A binder for the archaeal cyclophilin TM1367-like domain-containing protein faces a chemically mixed site. Tryptophan and tyrosine rings lie among aliphatic groups, several carboxylates and an arginine, mostly on strands and loops. A helical binder has to cover the nonpolar parts without leaving polar groups short of partners.

The target sequence was: MGNRISFLIGNIEFEAELNDSDTANAVWLAAPFTSYTNIWGGEIYFEIPVKTRLENGRRIMTPGEIAYWPEGQALCIFFGPTPVGKGDKPVAISDVTPIGKVDGPIEILESVGDRTKVTVRIA

The starting design, a 64-residue minibinder, was: QTLRELNDEADRLTAEYAELVGRDRELARAFARAMRVYAYSDDVDEFEEAYRAFKDLVERRLAQ

Computed backbone of the complex, before any changes:
Amino acid sequence: MGNRISFLIGNIEFEAELNDSDTANAVWLAAPFTSYTNIWGGEIYFEIPVKTRLENGRRIMTPGEIAYWPEGQALCIFFGPTPVGKGDKPVAISDVTPIGKVDGPIEILESVGDRTKVTVRIA
Amino acid sequence: QTLRELNDEADRLTAEYAELVGRDRELARAFARAMRVYAYSDDVDEFEEAYRAFKDLVERRLAQ
Repeated sequence: MGNRISFLIGNIEFEAELNDSDTANAVWLAAPFTSYTNIWGGEIYFEIPVKTRLENGRRIMTPGEIAYWPEGQALCIFFGPTPVGKGDKPVAISDVTPIGKVDGPIEILESVGDRTKVTVRIA
Repeated sequence: QTLRELNDEADRLTAEYAELVGRDRELARAFARAMRVYAYSDDVDEFEEAYRAFKDLVERRLAQ
């Protein structure tokens, strides 16, 4: 069982299981922290206090995946197609480091707003 | 222009030139900086300034 973190965004709360990447560990160690959301189609992203280099980079994601975007110094949560994708899968704008997956149903993520405070904590 | 209208314009520009933004680190960082301003600032002029910087950089890359 990997490290777990929780997200609170408005009245929406969910957890994620982190993988064993260096970036995932850095995020777990940085918690708790707060930020403010951006929405980009089926992607929620927000700046985090973690700066790491790309690790196992890819752009094509699956719904529920969580990744780190070095160019934005941001944590990204994918739940559906993004503006740059051409199919049903979420596609990041550039390579991201996969760091984990949301635990449980992802449809709640469709209700997450932009410009909304997000709190990240160790679960 | 409203904050949301400017953000919608930024999203369209990024989608239109996604491959360029994705492979050009300076463009990606300029986009990310504009989006950070959007996320926590109510100042339309501040966001417009950050977005204009991103847009100008896209235009310069296209002219090269």

Nothing here was measured: the structures were predicted, and every effect on binding came from a model's assessment of the predicted interface. Each variant was made from the current lead and compared with it.

## Variant 1: position 29

With aspartate in place of the binder's Arg29, predicted affinity fell sharply. This helix 2 arginine had rested against the target's Glu71, and the variant could not be docked reliably. A short acidic side chain probably gave up that packing and brought like charges together.

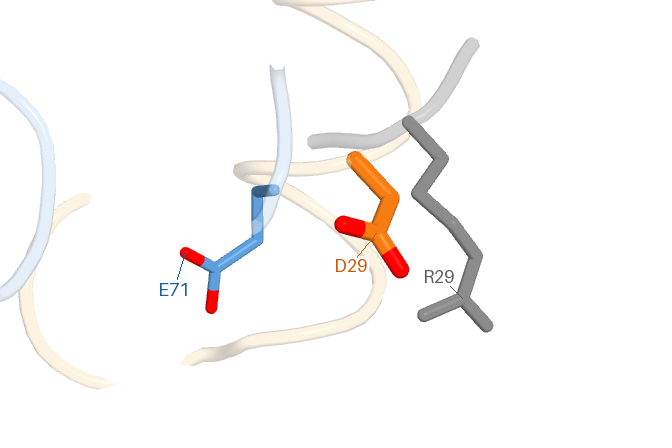
Aspartate in place of Arg29 near target Glu71, with the old side chain gray, the new one orange and target residues blue. In every panel, a dashed line is a polar contact in that particular model; a bond that most other predictions lack is treated as absent in the text.

## Variant 2: position 35

Phenylalanine in place of Met35 ranked far lower. The methionine, on helix 2, had packed against target Tyr45 and made a backbone hydrogen bond with target Asn38. No trustworthy complex emerged, perhaps because a rigid ring could not follow the path of a flexible chain.

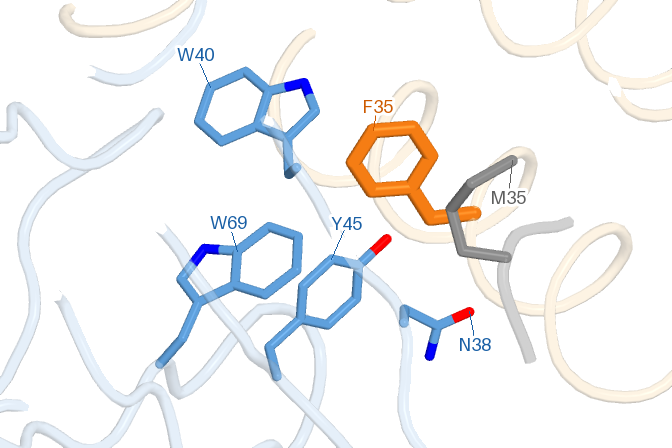
Phenylalanine in place of Met35, with target Asn38, Trp40, Tyr45 and Trp69.

## Variant 3: position 32

Computed binding went down steeply with isoleucine in place of Ala32. The alanine had sat against the target's Trp69, and the variant's placement was uncertain. Helix 2 likely approached the indole too closely to admit a branched side chain.

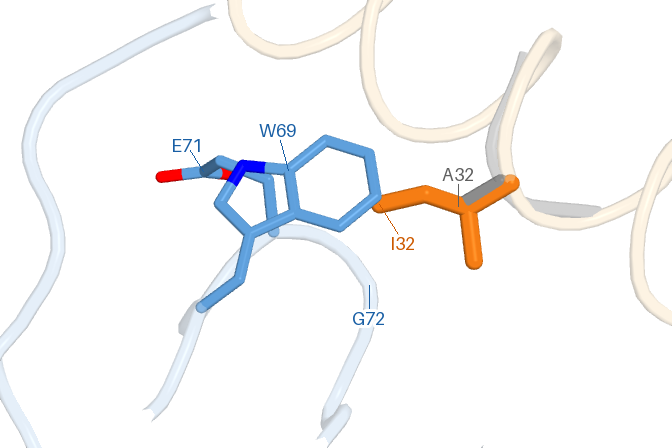
Isoleucine in place of Ala32, laid onto the earlier design's pose, with target Trp69, Glu71 and Gly72.

## Variant 4: positions 36 and 42

Leucine in place of Arg36, together with serine in place of Asp42, was predicted to bind much worse. Arg36 had formed a salt bridge with target Glu47 and a hydrogen bond to the backbone of target Gly72. Asp42, in the loop after helix 2, had paired with target Arg115. With both charges gone no dependable pose was found, but the mutations' shares could not be separated.

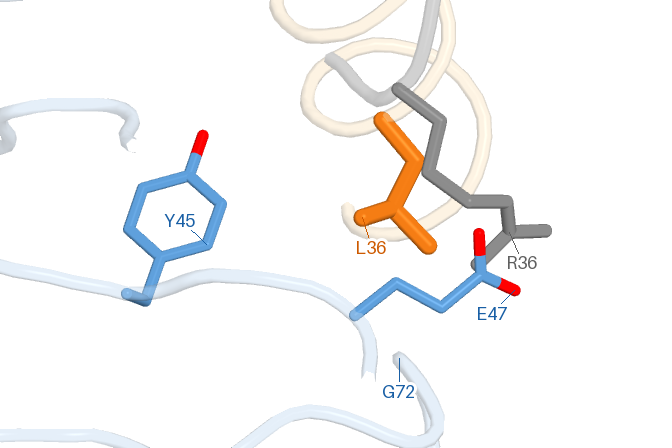
Leucine in place of Arg36, with target Tyr45, Glu47 and Gly72.

## Variant 5: position 39

Tyrosine in place of Ala39 ranked far lower. The alanine's methyl group, late in helix 2, had touched the target's Tyr36. The variant had no convincing binding mode, which suggested too little room for a ring.

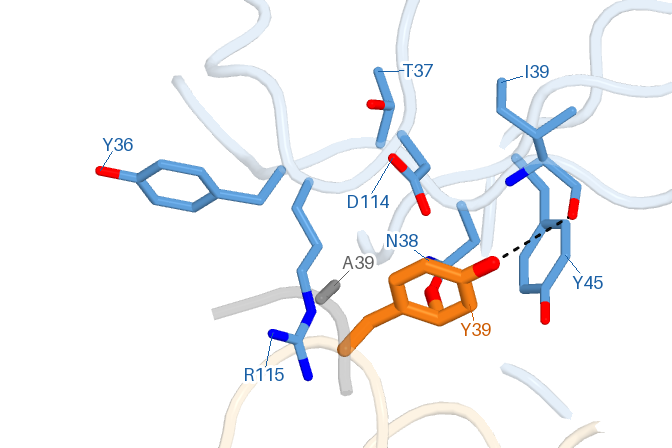
Tyrosine in place of Ala39, with target residues including Tyr36, Asn38 and Arg115.

## Variant 6: position 25

Predicted affinity rose with proline in place of Arg25, and this variant became the current lead. The arginine had packed against target Glu71 and formed a salt bridge with it, whereas proline only grazed it, so the contacts did not explain the gain. Proline is often comfortable at the start of a helix and may have steadied helix 2.

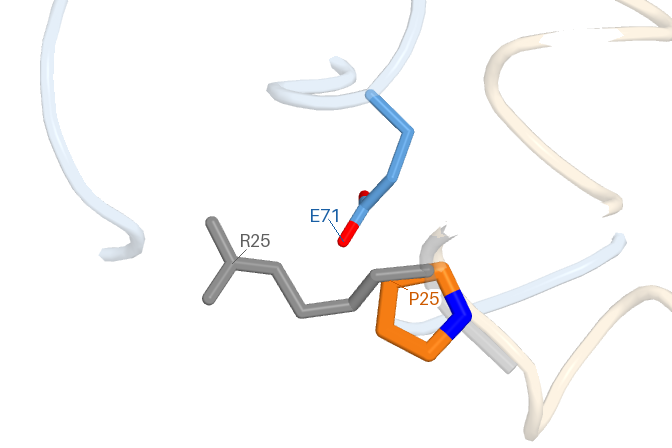
Proline in place of Arg25, beside target Glu71.

## Variant 7: position 36

The variant with isoleucine in place of Arg36 was predicted to bind worse. Isoleucine still leaned on the target's Glu47 but could not reproduce the salt bridge. As with the earlier leucine, a hydrocarbon seemed a poor substitute for a cation beside this carboxylate.

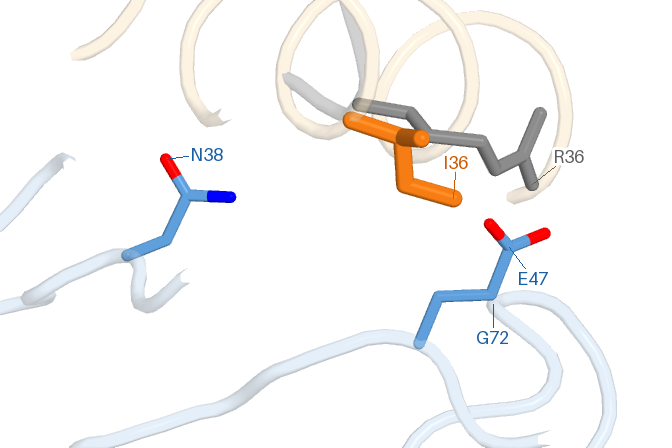
Isoleucine in place of Arg36, with target Asn38, Glu47 and Gly72.

## Variant 8: positions 21 and 38

Alanine in place of Val21 and isoleucine in place of Tyr38 together sent computed binding far down. Val21, on helix 1, had packed against target Ile93. Tyr38, on helix 2, had lain against target Asp114 and Arg115, hydrogen-bonding to the first and making a backbone hydrogen bond with the second. The model could not place the variant with confidence, and either mutation might have been responsible.

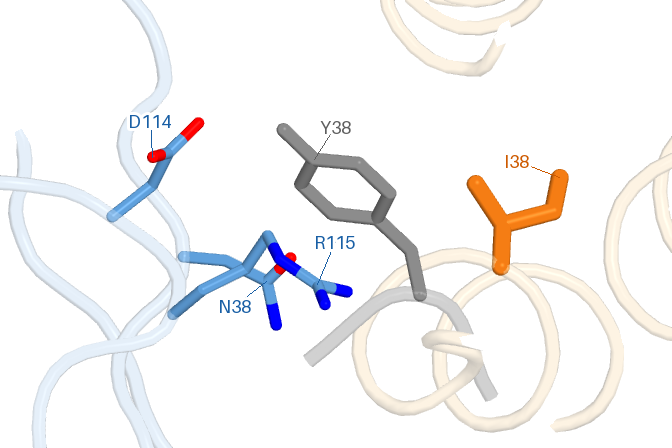
Isoleucine in place of Tyr38, laid onto the earlier design's pose, with target Asn38, Asp114 and Arg115.

## Variant 9: position 38

With arginine in place of Tyr38, the design ranked lower. Arginine formed a salt bridge with target Asp114 and kept the backbone hydrogen bond with target Arg115, but lost the ring's packing on both. The ion pair apparently did not make up for a flat surface tipped with a hydroxyl.

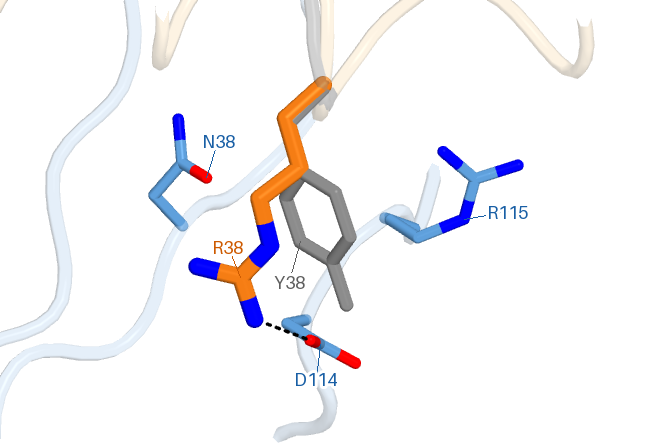
Arginine in place of Tyr38, with target Asn38, Asp114 and Arg115.

## Variant 10: position 39

Serine in place of Ala39 left predicted affinity essentially unchanged and was not carried forward. It touched target Tyr36 as alanine had. Nearby, the binder's Met35 gained packing on target Asn38, while its Tyr40 lost a hydrogen bond to target Ser35. Small size seemed to matter more than polarity here.

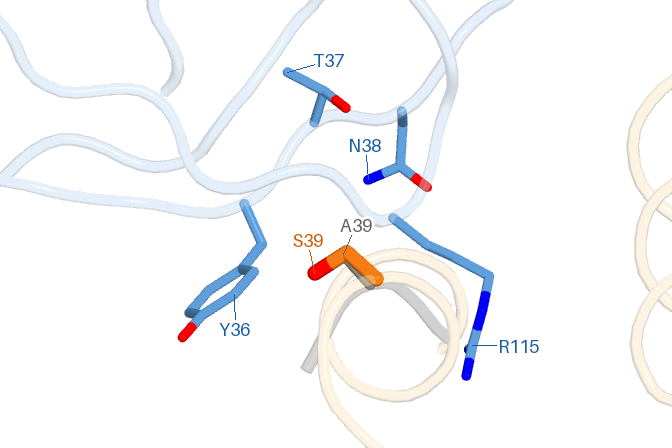
Serine in place of Ala39, with target Tyr36, Thr37, Asn38 and Arg115.

## Variant 11: position 39

Tyrosine in place of Ala39, now on the lead carrying Pro25, was predicted to bind far worse. Where alanine had fitted against target Tyr36, the ring again left no reliable pose. The same result in two backgrounds strengthened the case for crowding.

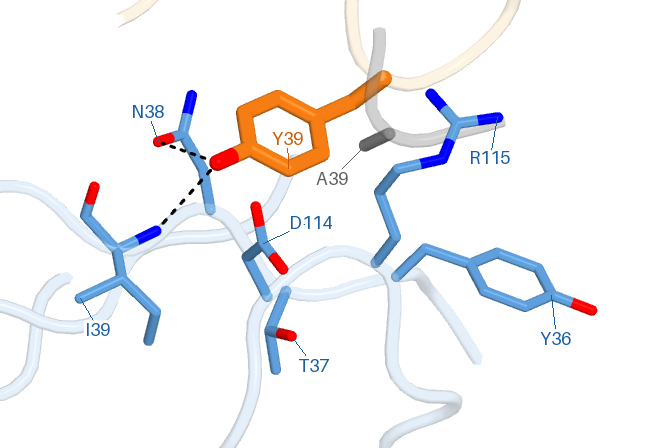
Tyrosine in place of Ala39, with target residues including Tyr36, Ile39 and Asp114.

## Variant 12: positions 4 and 39

Computed binding went down with asparagine in place of Arg4 and valine in place of Ala39. On helix 1, Arg4's salt bridge with target Asp114 disappeared, and asparagine found no lasting partner. Valine touched target Arg115 as well as Tyr36, but the binder's Met35 lost its contacts with target Asn38 and Tyr45. Valine may have nudged helix 2 outward, though the missing ion pair could also explain the decline.

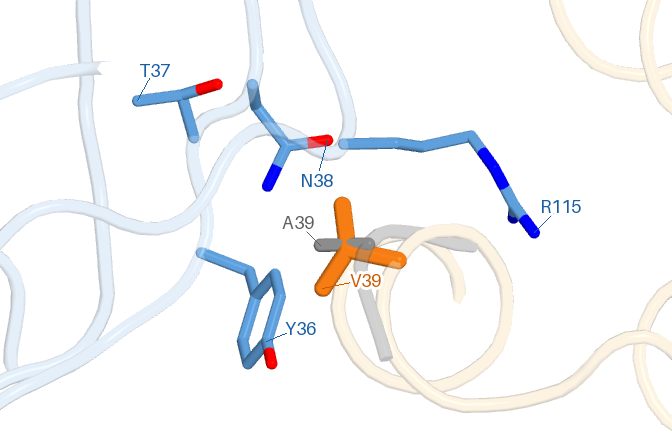
Valine in place of Ala39, with target Tyr36, Thr37, Asn38 and Arg115.

## Variant 13: position 11

Asparagine in place of Asp11 ranked higher and became the current lead. The aspartate, on helix 1, had only brushed the target's Ile39 and Trp40. Asparagine packed against Trp40, and the binder's Met35 added packing on target Asn38. A neutral amide was plausibly easier than a carboxylate to shield from water beside an indole.

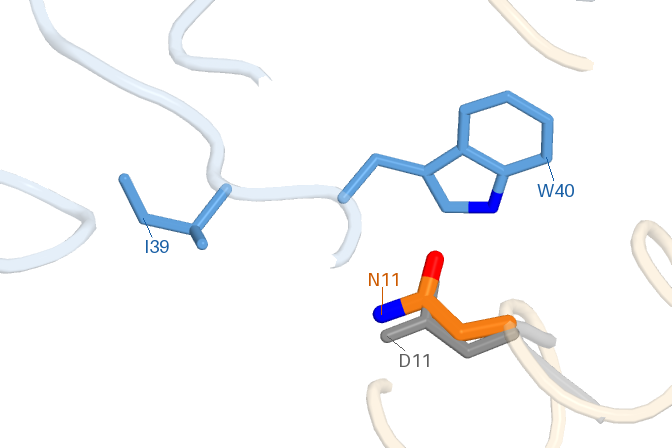
Asparagine in place of Asp11, with target Ile39 and Trp40.

## Variant 14: position 35

Predicted affinity fell a long way with asparagine in place of Met35. Asparagine kept methionine's contacts with target Asn38 and Tyr45 and even added a hydrogen bond to Tyr45, although the binder's Arg36 lost its bond to the target's Gly72 backbone. These changes hardly accounted for so large a drop. The cost may have come from burying a short polar group where a nonpolar chain had been.

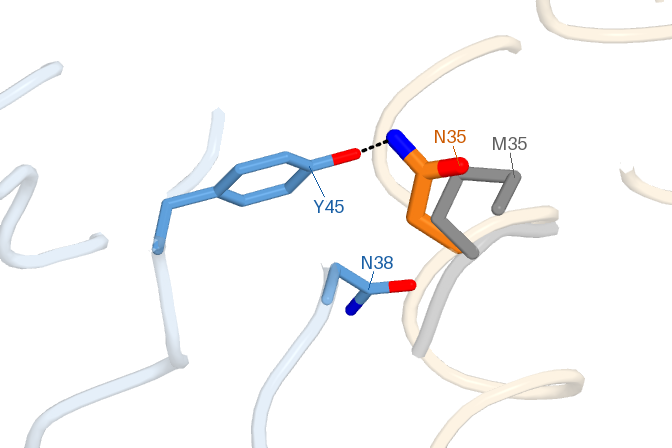
Asparagine in place of Met35, with target Asn38 and Tyr45.

## Variant 15: positions 14 and 15

The variant with valine in place of both Thr14 and Ala15 was predicted to bind better and took over as the current lead. On helix 1, Thr14 had only skimmed target Trp40 and Ile93, and Ala15 had scarcely reached target Pro83. Both valines packed against Trp40, and Val15 also against Pro83, while the binder's Asn11 lost its packing on Trp40. Fuller hydrophobic cover of the indole probably helped, but neither mutation was tested alone.

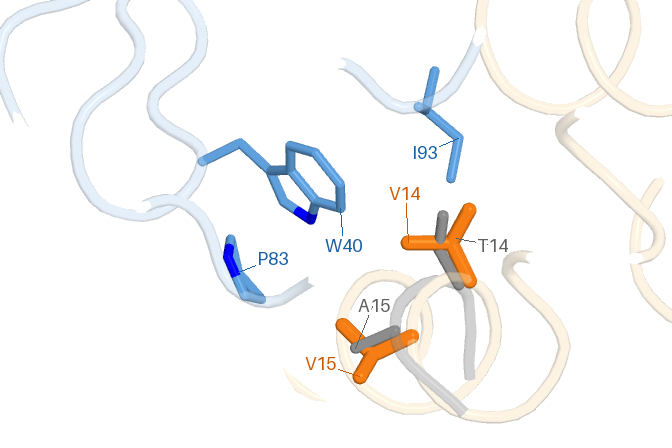
Valine in place of both Thr14 and Ala15, with target Trp40, Pro83 and Ile93.

## Variant 16: position 35

Isoleucine in place of Met35 ranked far lower. It kept the backbone hydrogen bond with target Asn38 and the packing on target Tyr45, but no longer packed against Asn38. Taken with phenylalanine and asparagine, this suggested that the position needed a long, unbranched shape as well as nonpolar character.

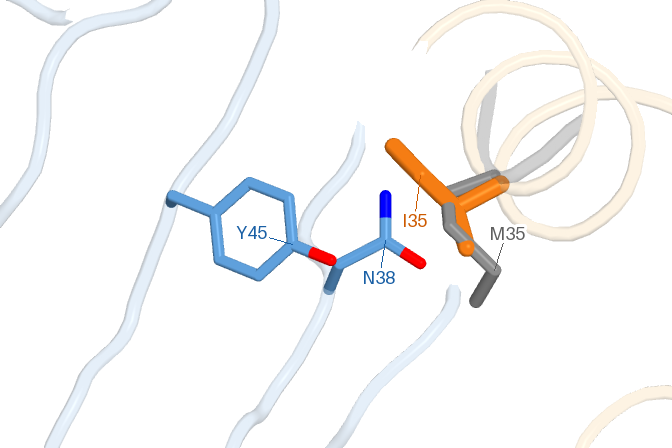
Isoleucine in place of Met35, with target Asn38 and Tyr45.

## The resulting design

The best design overall was variant 15, which carried Asn11, Val14, Val15 and Pro25. It ranked far higher than the starting design, and its interface was predicted with confidence.

Its sequence was: QTLRELNDEANRLVVEYAELVGRDPELARAFARAMRVYAYSDDVDEFEEAYRAFKDLVERRLAQ

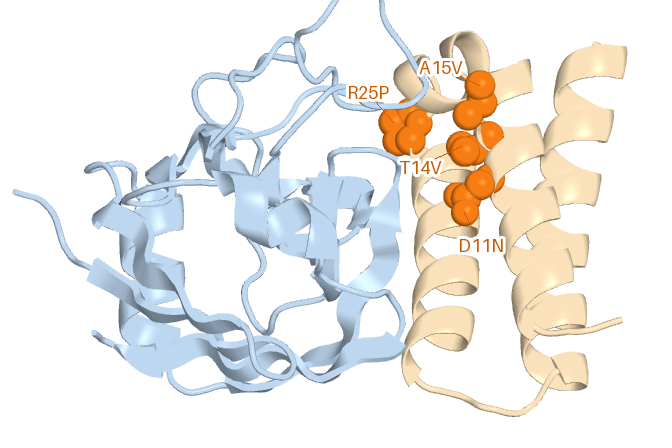
The whole final complex, with the target pale blue, the binder pale orange and the side chains that differ from the start as orange spheres.

On helix 2, the predictions favored methionine at 35 against target Asn38 and Tyr45, and tyrosine at 38 across target Asp114 and Arg115. They favored small side chains at 32 and 39, facing target Trp69 and Tyr36, and arginines at 29 and 36, beside target Glu71 and Glu47. Proline was preferred at 25, despite the lost salt bridge.

On helix 1, they favored a neutral amide at 11 and a pair of valines at 14 and 15 over target Trp40 and Pro83. The binder's Arg4, Val21 and Asp42 kept their contacts with target Asp114, Ile93 and Arg115, respectively, but were never tested singly.

By these predictions, the things to avoid were bulk at 32 or 39, an acid at 29, a hydrocarbon at 36, loss of the ring at 38, and an aromatic, branched or short polar side chain at 35.